The target is the SseB protein N-terminal domain-containing protein from Vagococcus.

Target sequence: MLFKSLKEKSNTSNPTEILAYLKEQSIQDYNGYLLFNLDHKEETFFKNLSFLADESTWTKEDLDGQVLIAQTIDNDYLFATESSVTIIPYSFNKQDSEIFDLPIWDFLIAFEENTLKTSILALN

Starting nanobody, numbered sequentially along the chain: EVQLVESGGGLVQPGRSLTLSCAASGFILPNLKTGWYRQAPGKQRELVAAILSRFIHYADSVKGRFTISRDNAKNSIYLQMNSLRPEDTALYYCAAADAEDGDPYWGQGTQVTVSS

Predicted starting complex, target first:
Amino acid sequence: MLFKSLKEKSNTSNPTEILAYLKEQSIQDYNGYLLFNLDHKEETFFKNLSFLADESTWTKEDLDGQVLIAQTIDNDYLFATESSVTIIPYSFNKQDSEIFDLPIWDFLIAFEENTLKTSILALN
Amino acid sequence: EVQLVESGGGLVQPGRSLTLSCAASGFILPNLKTGWYRQAPGKQRELVAAILSRFIHYADSVKGRFTISRDNAKNSIYLQMNSLRPEDTALYYCAAADAEDGDPYWGQGTQVTVSS
């Protein structure tokens, strides 16, 4: 299992360190579904956040301290802290989003093993 | 590079139905964030309905009465408006944004007037 091995080797739960580690390992995606090449994606996300927005839409302030760690081919966005992962679908609405109290590696391992309980992400 | 042209507006009596259409040209984006806004005289423009990838969202004021849909073969977005009320009177705009660009494209609007 890819992420299980990477967790053991990296020994970190810091989002920025995990992204740097994936880049060092030349890992740009998982099965063409989770995309880790995020150049300018965070800027585009926040630019898109205001379009078709209402009171249920995430704000930049809501996401303070969160780091974009992945995007799916369905334009879902994964934001993380050291202890949590938030899946924001392209609706950008809080009520459509899912929050997991998992460190990033444990989240990714759960996704890899199909044990992640999500209605947003496609099954592995 | 996307152009949006609305049609289907008009004058109708309360309780009747209208279908608004929005023809897109320039190119087709299957994951384009698309929707309808409206602006009544003296009011701010407000979101009516949106198709956001696989999610559909409606303003509370139109939920159950309006239906948004997309026909990719015709490169068009529709708003079916049932049980129209005088407060639905507004200029209706189709809008779209490319996920990679982030800048929205707007139509010129189509007028809907609900009056007896």

Every structure and outcome here is a computed prediction, and none is measured in an assay.

The first candidate makes the substitutions His57Lys and Ala99Met in the starting nanobody, and its predicted affinity is lower. Originally, His57 in CDR2 hydrogen-bonds to target Asp54, and Ala99 in CDR3 rests against target Tyr90. Both replacements are longer and more flexible, but the candidate cannot be placed reliably on the target, so their contacts are unknown. The starting design remains the template, the best design so far, on which each candidate is built.

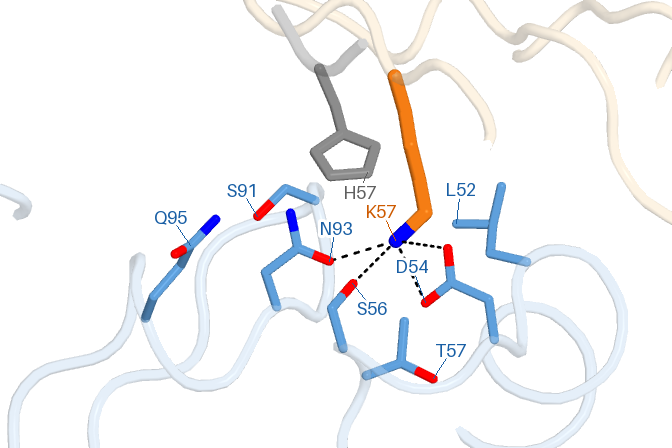
His57Lys near target Leu52, Asp54 and Asn93, with the old side chain gray, the new one orange and target residues blue. Only one of the repeated predictions is pictured each time, with dashes for its possible hydrogen bonds; some don't hold up in repeat predictions, and the text doesn't count them.

Lys33Met, Leu52Gly and Ser53Gly together are predicted to impair binding. In the template, Lys33 of CDR1 lies against target Phe51, Leu52 and Tyr90 and hydrogen-bonds to the Phe51 backbone. Binder Leu52 meets target Leu52 and Ser91, and Ser53 meets target Tyr90. Two glycines may strip too much packing from CDR2, though no dependable complex emerges to confirm it.

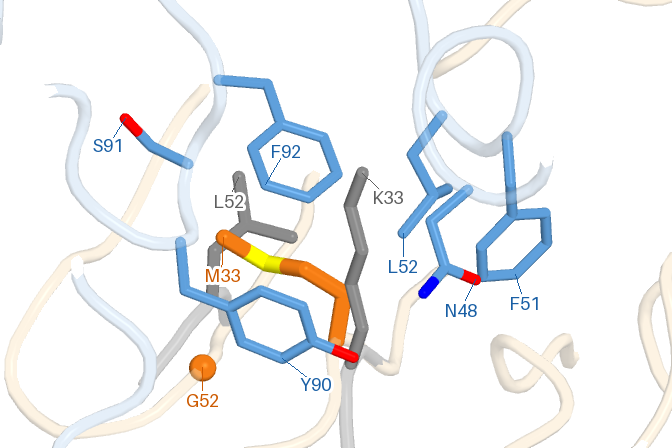
Lys33Met and Leu52Gly, laid onto the template's pose, beside target Phe51, Leu52 and Tyr90.

With Ser53Gly and His57Lys, predicted affinity is higher. Where histidine offers a hydrogen bond to target Asp54, lysine forms a salt bridge and also hydrogen-bonds to target Thr57, Asn93 and the Leu52 backbone. A flexible, positive side chain suits this cluster of acceptors. That probably outweighs the fading contact between position 53 and target Tyr90, and the loss of Lys33's packing against target Leu52, although neither substitution is tested alone. This candidate becomes the template.

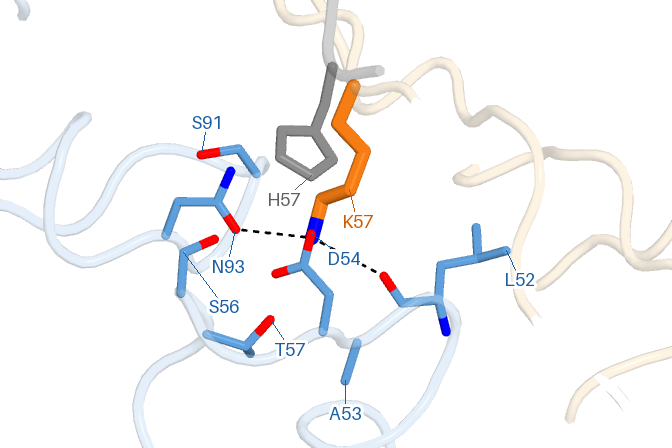
His57Lys among target Leu52, Asp54, Thr57 and Asn93.

A candidate carrying Leu32Tyr, Gly35Leu, Leu52Ile and Ala99Leu has far lower predicted affinity and is set aside. Template Leu32 has no steady target contact, Gly35 grazes target Leu52, and Ala99 touches target Tyr90 and bonds to it through the backbone. Leucine may be too bulky for position 35, but with the binding mode unresolved, any of the changes could contribute.

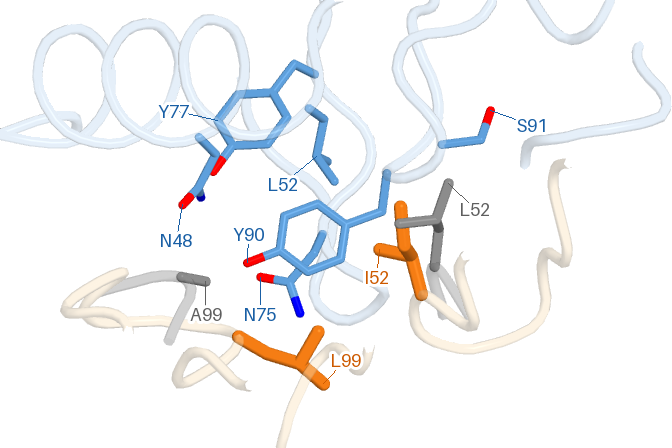
Ala99Leu and Leu52Ile with target Asn48, Leu52, Tyr90 and Ser91.

Combining Leu52Asp, Gly102Asp and Asp103Ile is predicted to impair binding severely. Binder positions 102 and 103 only brush the target helix around Asn48, whereas binder Leu52 sits against target Leu52 and Ser91. Burying a carboxylate beside a leucine would be costly, which is a plausible explanation in the absence of a reliable structure. The template stands.

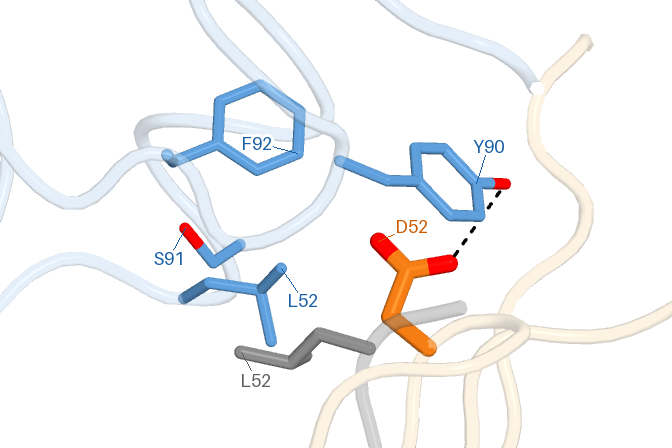
Leu52Asp facing target Leu52, Tyr90, Ser91 and Phe92.

For Lys33Phe, Thr34Phe, Arg54Glu and Gly102His, predicted affinity is far lower, and no convincing complex forms. Template Lys33 lies among target Phe51, Tyr90 and Phe92, where a rigid ring may fit less easily than a flexible chain. Arg54 forms a salt bridge with target Asp76, which glutamate would be expected to repel. None of these substitutions is kept.

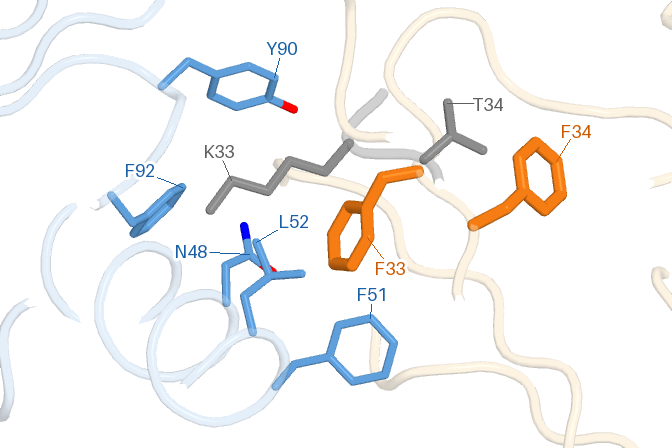
Lys33Phe and Thr34Phe near target Phe51, Leu52, Tyr90 and Phe92.

The pair Phe55Trp and Ala97Leu lowers predicted affinity sharply. In the template, Phe55 contacts target Pro89, Ser91 and Asp96, and Ala97 contacts target Phe51. Enlarging both side chains may exceed the room this template allows, but their new positions are uncertain.

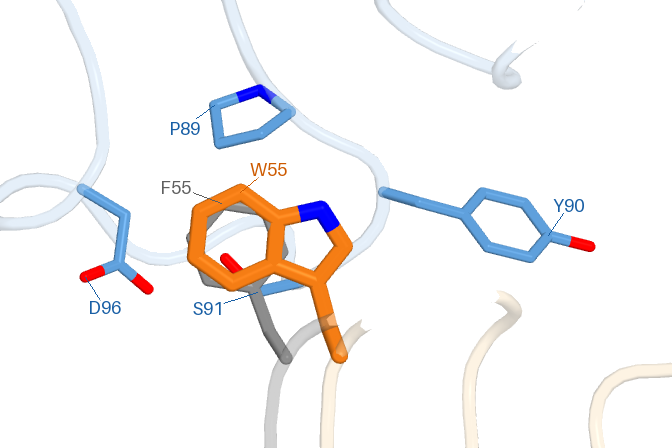
Phe55Trp beside target Pro89, Tyr90, Ser91 and Asp96.

Lys57Arg, Ala97Ile and Pro104Glu are predicted to impair binding, so the template is unchanged. Ala97 and Pro104 both lean on target Phe51, and the candidate offers that ring a branched side chain and a charge instead. Arginine keeps the charge of Lys57 but may not reproduce its hydrogen bonds around target Asp54. No trustworthy placement is available to separate these effects.

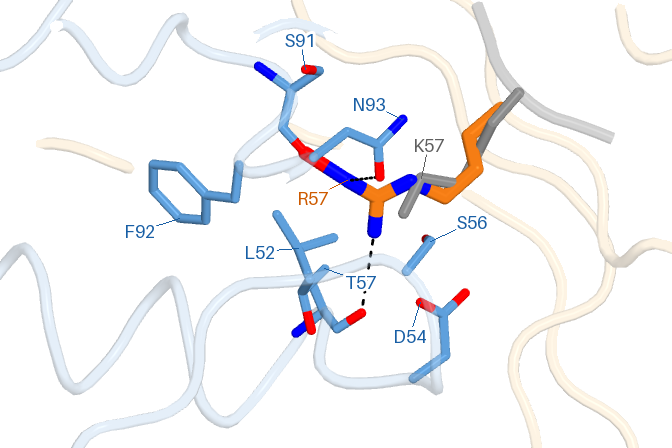
Lys57Arg amid target Leu52, Asp54, Thr57 and Asn93.

When Leu52Tyr accompanies Ala99Met, predicted affinity is far lower. Both add bulk at existing contacts, the first against target Leu52 and Ser91, the second against target Tyr90. Crowding around that target loop is possible in this template, although the candidate has no well-defined binding mode in which to check it.

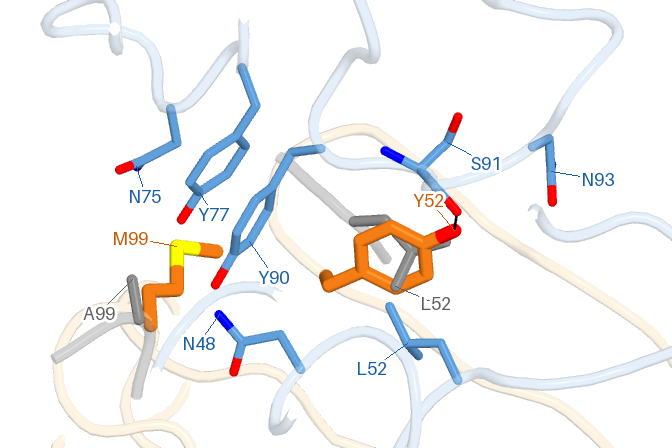
Ala99Met and Leu52Tyr with target Asn48, Leu52, Asn75 and Tyr90.

Thr34Ala with Ala97Leu is predicted to weaken binding greatly. Template Thr34 only skims target Leu52, while Ala97 sits against target Phe51. Every enlargement of position 97 on this template has come with a loss, which suggests limited space. Each has had companion substitutions, however, and this candidate also lacks a reliable complex.

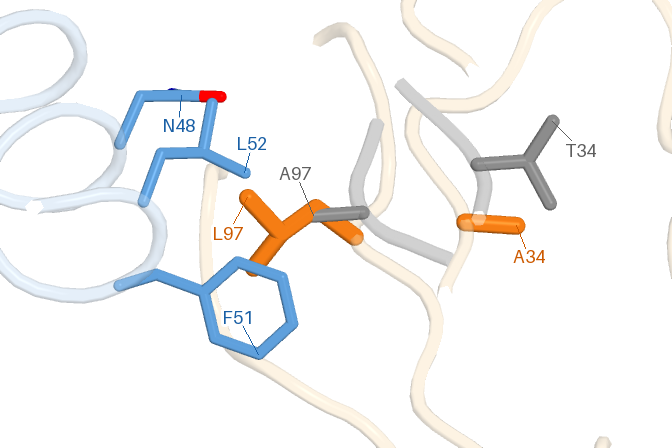
Ala97Leu and Thr34Ala near target Asn48, Phe51 and Leu52.

Lys33Met, Leu52Tyr and Asp101Thr together are predicted to improve binding. Met33 gives up lysine's hydrogen bond to the target Tyr90 backbone, but adds target Asn48 and Leu52 to its contacts with Phe51, Tyr90 and Phe92. An uncharged, pliable chain plausibly suits this largely hydrophobic patch. Tyr52 keeps leucine's partners, reaches target Tyr90 and hydrogen-bonds to the Ser91 backbone, while Thr101 makes only glancing contact.

The framework contacts shift too: binder Tyr37 transfers its packing and hydrogen bond from target Leu52 to Phe51, and Ala50 loses its packing against target Leu52. Since Lys33Met and Leu52Tyr each appeared in an earlier loss, their value seems to depend on their company. All three substitutions enter the template.

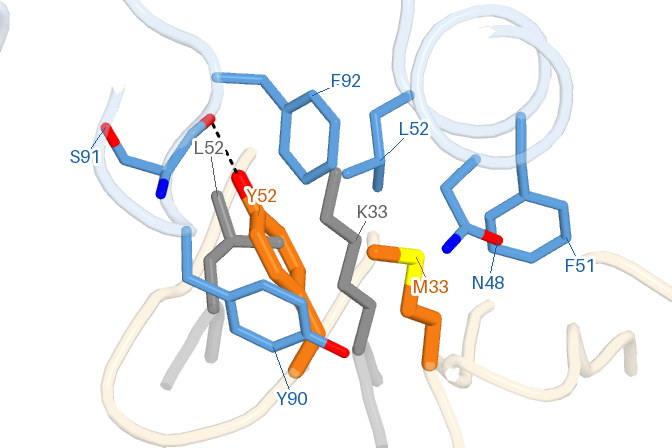
Lys33Met and Leu52Tyr against target Phe51, Leu52, Tyr90 and Ser91.

Predicted affinity is lower with Thr34Ser, Phe55Trp, Ala97Leu and Glu100Ser, and the candidate is dropped. Trp55 keeps target Ser91 but exchanges Tyr90 for Pro89 and Asp96, and Leu97 adds target Asn48 to its Phe51 contact. Ser100 retains a backbone hydrogen bond to target Thr44 but loses the salt bridge to Lys41, while Ser34 loses a faint touch on target Phe51. The losses may outweigh the added packing, but the contacts single out no cause.

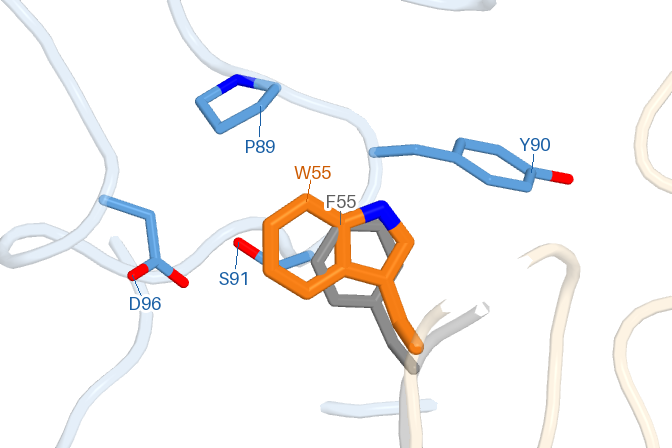
Phe55Trp alongside target Pro89, Tyr90, Ser91 and Asp96.

Leu32Tyr and Pro104Thr raise predicted affinity, and both are carried forward. Pro104 has no steady target contact in the current template, whereas Thr104 settles against target Phe51, perhaps helped by its methyl group and freer backbone. Position 32 makes no lasting contact before or after, though an indirect effect on CDR1 cannot be excluded.

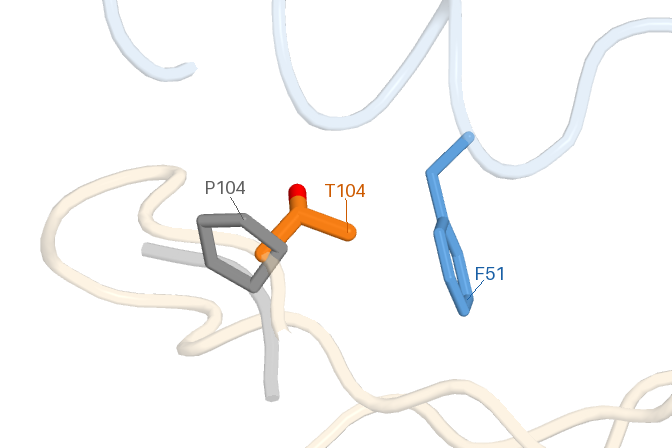
Pro104Thr next to target Phe51.

The candidate with Ala97Leu and Ala99Met is predicted to bind more tightly and becomes the template. Leu97 covers target Asn48 as well as Phe51. Met99 preserves alanine's backbone hydrogen bond to target Asn48 and extends to Asn75. Elsewhere, Phe55 gains target Leu52 as Tyr52 loses it, and Met33 releases target Asn48 and Phe92. Both substitutions featured in earlier losses, so the intervening changes, or the pairing itself, may be what lets the larger side chains fit.

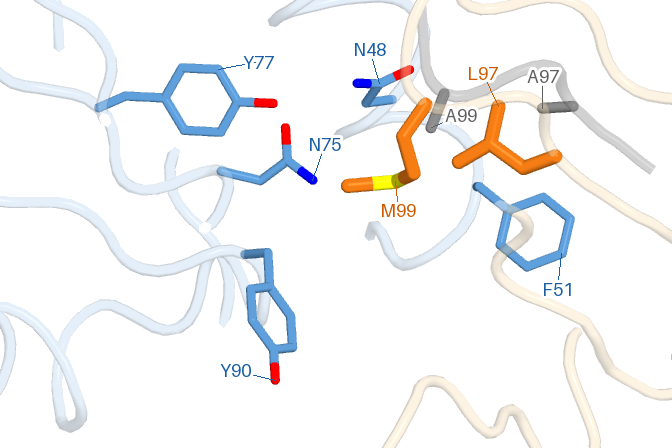
Ala99Met and Ala97Leu with target Asn48, Phe51 and Asn75.

Introducing Gly35Arg, Glu100Arg, Thr101Arg and Asp103Ser leaves predicted affinity far lower. Template Glu100 pairs with target Lys41, and Thr101 and Asp103 lie at the edge of target Lys47. A much more positive CDR3 would probably repel these lysines, and arginine at position 35 may crowd target Phe51. The complex is too uncertain to show either effect, and the template is retained.

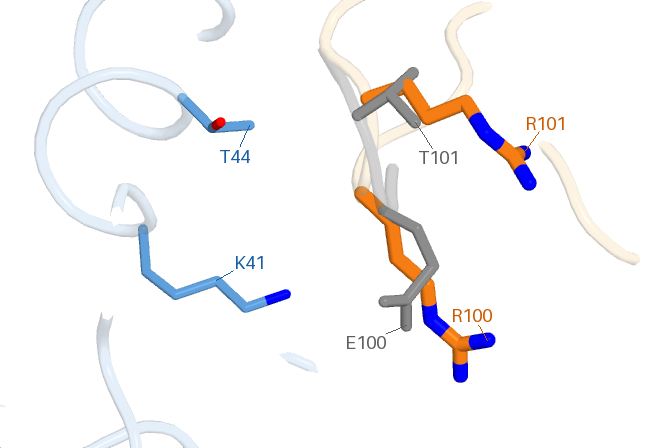
Glu100Arg and Thr101Arg near target Lys41 and Thr44.

Lys57Leu, Met99Asn, Glu100His and Gly102Gln are predicted to impair binding heavily. Leucine cannot supply Lys57's salt bridge to target Asp54 or its hydrogen bond to the target Leu52 backbone. The candidate also removes the methionine against target Asn75 and the acid paired with target Lys41. Without a credible placement, the loss cannot be apportioned.

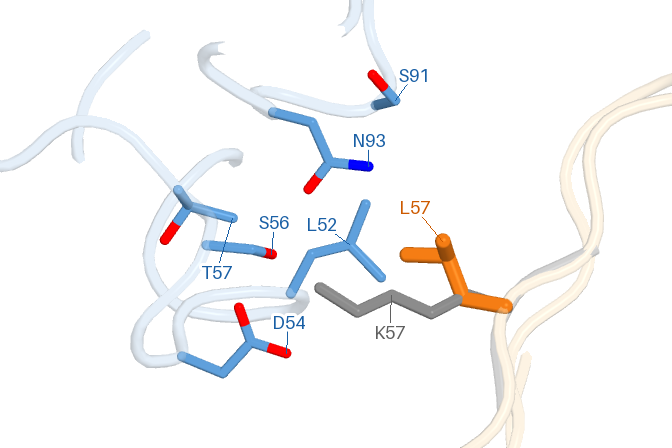
Lys57Leu, superimposed on the template's pose, near target Leu52, Asp54 and Thr57.

With Thr34Ala, Arg54Ser, Phe55Trp and Glu100Gly, predicted affinity is higher, and all four join the template. Trp55 presents a broader ring to the same target residues as phenylalanine, Leu52, Tyr90 and Ser91, and Met33 gains packing against target Tyr90. Arg54 has no steady partner left to lose, and position 34 still only grazes target Phe51. Gly100 forfeits the salt bridge to target Lys41, which therefore seems dispensable. Better packing around Tyr90 may explain the gain, but tryptophan's earlier appearances in losses suggest that it needs suitable surroundings.

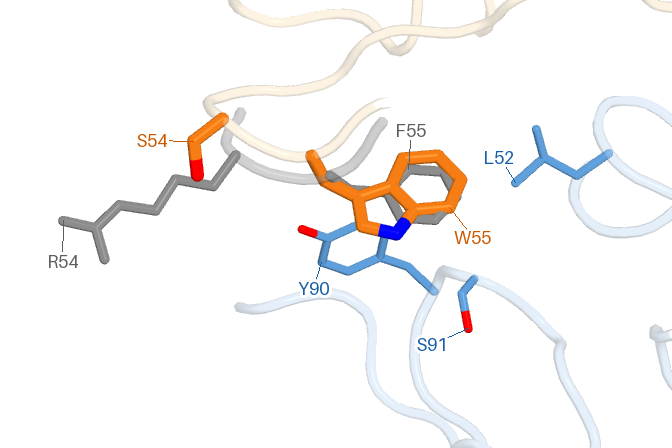
Phe55Trp and Arg54Ser with target Leu52, Tyr90 and Ser91.

Ala50Ser and Asp103Asn give lower predicted affinity and are not kept. In this template Asp103 forms a salt bridge with target Lys47, which neutral asparagine hardly reaches. Ser50 puts a hydroxyl near target Leu52 and loses alanine's light contact with Phe51. The missing charge pair is the more evident explanation, though the two changes are not separated.

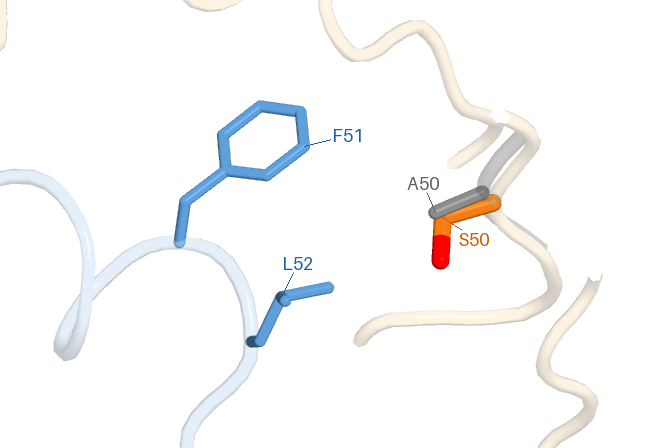
Ala50Ser beside target Phe51 and Leu52.

Tyr52Phe, Trp55His and Ala95Met are predicted to reduce affinity steeply. The first removes a hydroxyl from a ring lying on target Tyr90, and the second shrinks the cover over target Leu52, Tyr90 and Ser91. The third puts a long chain where alanine already meets target Phe51. Lost packing and crowding are both plausible, but no reliable complex distinguishes them.

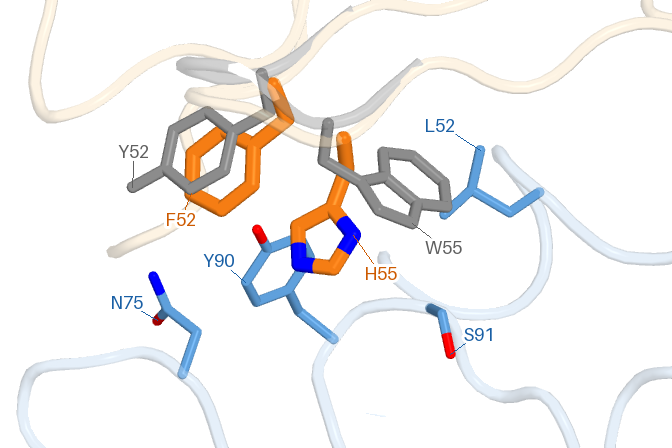
Trp55His and Tyr52Phe, overlaid on the template's pose, with target Leu52, Tyr90 and Ser91.

The best design overall is the template completed by Thr34Ala, Arg54Ser, Phe55Trp and Glu100Gly. It also carries Leu32Tyr, Lys33Met, Leu52Tyr, Ser53Gly, His57Lys, Ala97Leu, Ala99Met, Asp101Thr and Pro104Thr. Its interface is modelled with confidence, and its predicted affinity is far higher than that of the starting nanobody.

Final sequence: EVQLVESGGGLVQPGRSLTLSCAASGFILPNYMAGWYRQAPGKQRELVAAIYGSWIKYADSVKGRFTISRDNAKNSIYLQMNSLRPEDTALYYCAALDMGTGDTYWGQGTQVTVSS

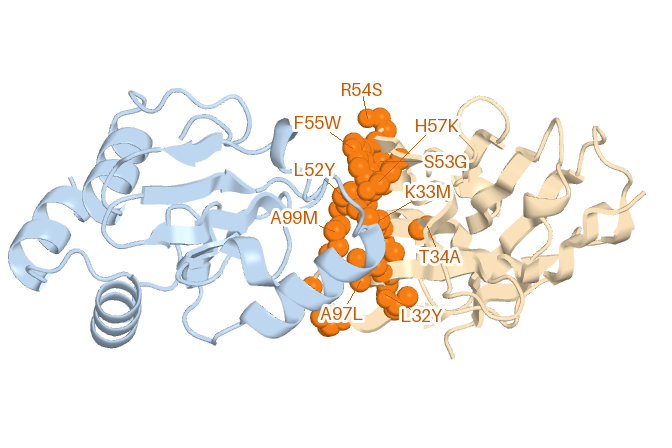
The whole final complex, with the target pale blue, the binder pale orange and side chains that differ from the start as orange spheres.

The predictions favor a binder that covers target Phe51, Leu52 and Tyr90 with uncharged, mostly hydrophobic side chains. A flexible methionine at binder position 33 reaches all three. Binder Tyr37, Ala95, Leu97 and Thr104 surround Phe51, Leu47 meets target Leu52, and large aromatic rings at positions 52 and 55 lie against Tyr90. Methionine at position 99 extends the packing to target Asn48 and Asn75.

Around this core they favor complementary charges: lysine at binder position 57 for target Asp54, and aspartate at 103 for target Lys47. Binder Thr101 adds a backbone hydrogen bond to target Thr44, while Asp60 remains close to the like-charged target Glu55, a possible weakness left untested.

They disfavor candidates with bulk at binder position 35 or 95, glycine or aspartate at 52, a replacement for Lys57, or arginines facing the target's lysines, although all this evidence comes from combined substitutions. Larger side chains at 52, 55, 97 and 99 are favored only in certain combinations, so a substitution that accompanies a predicted loss on one template is worth trying again once its neighbors have changed.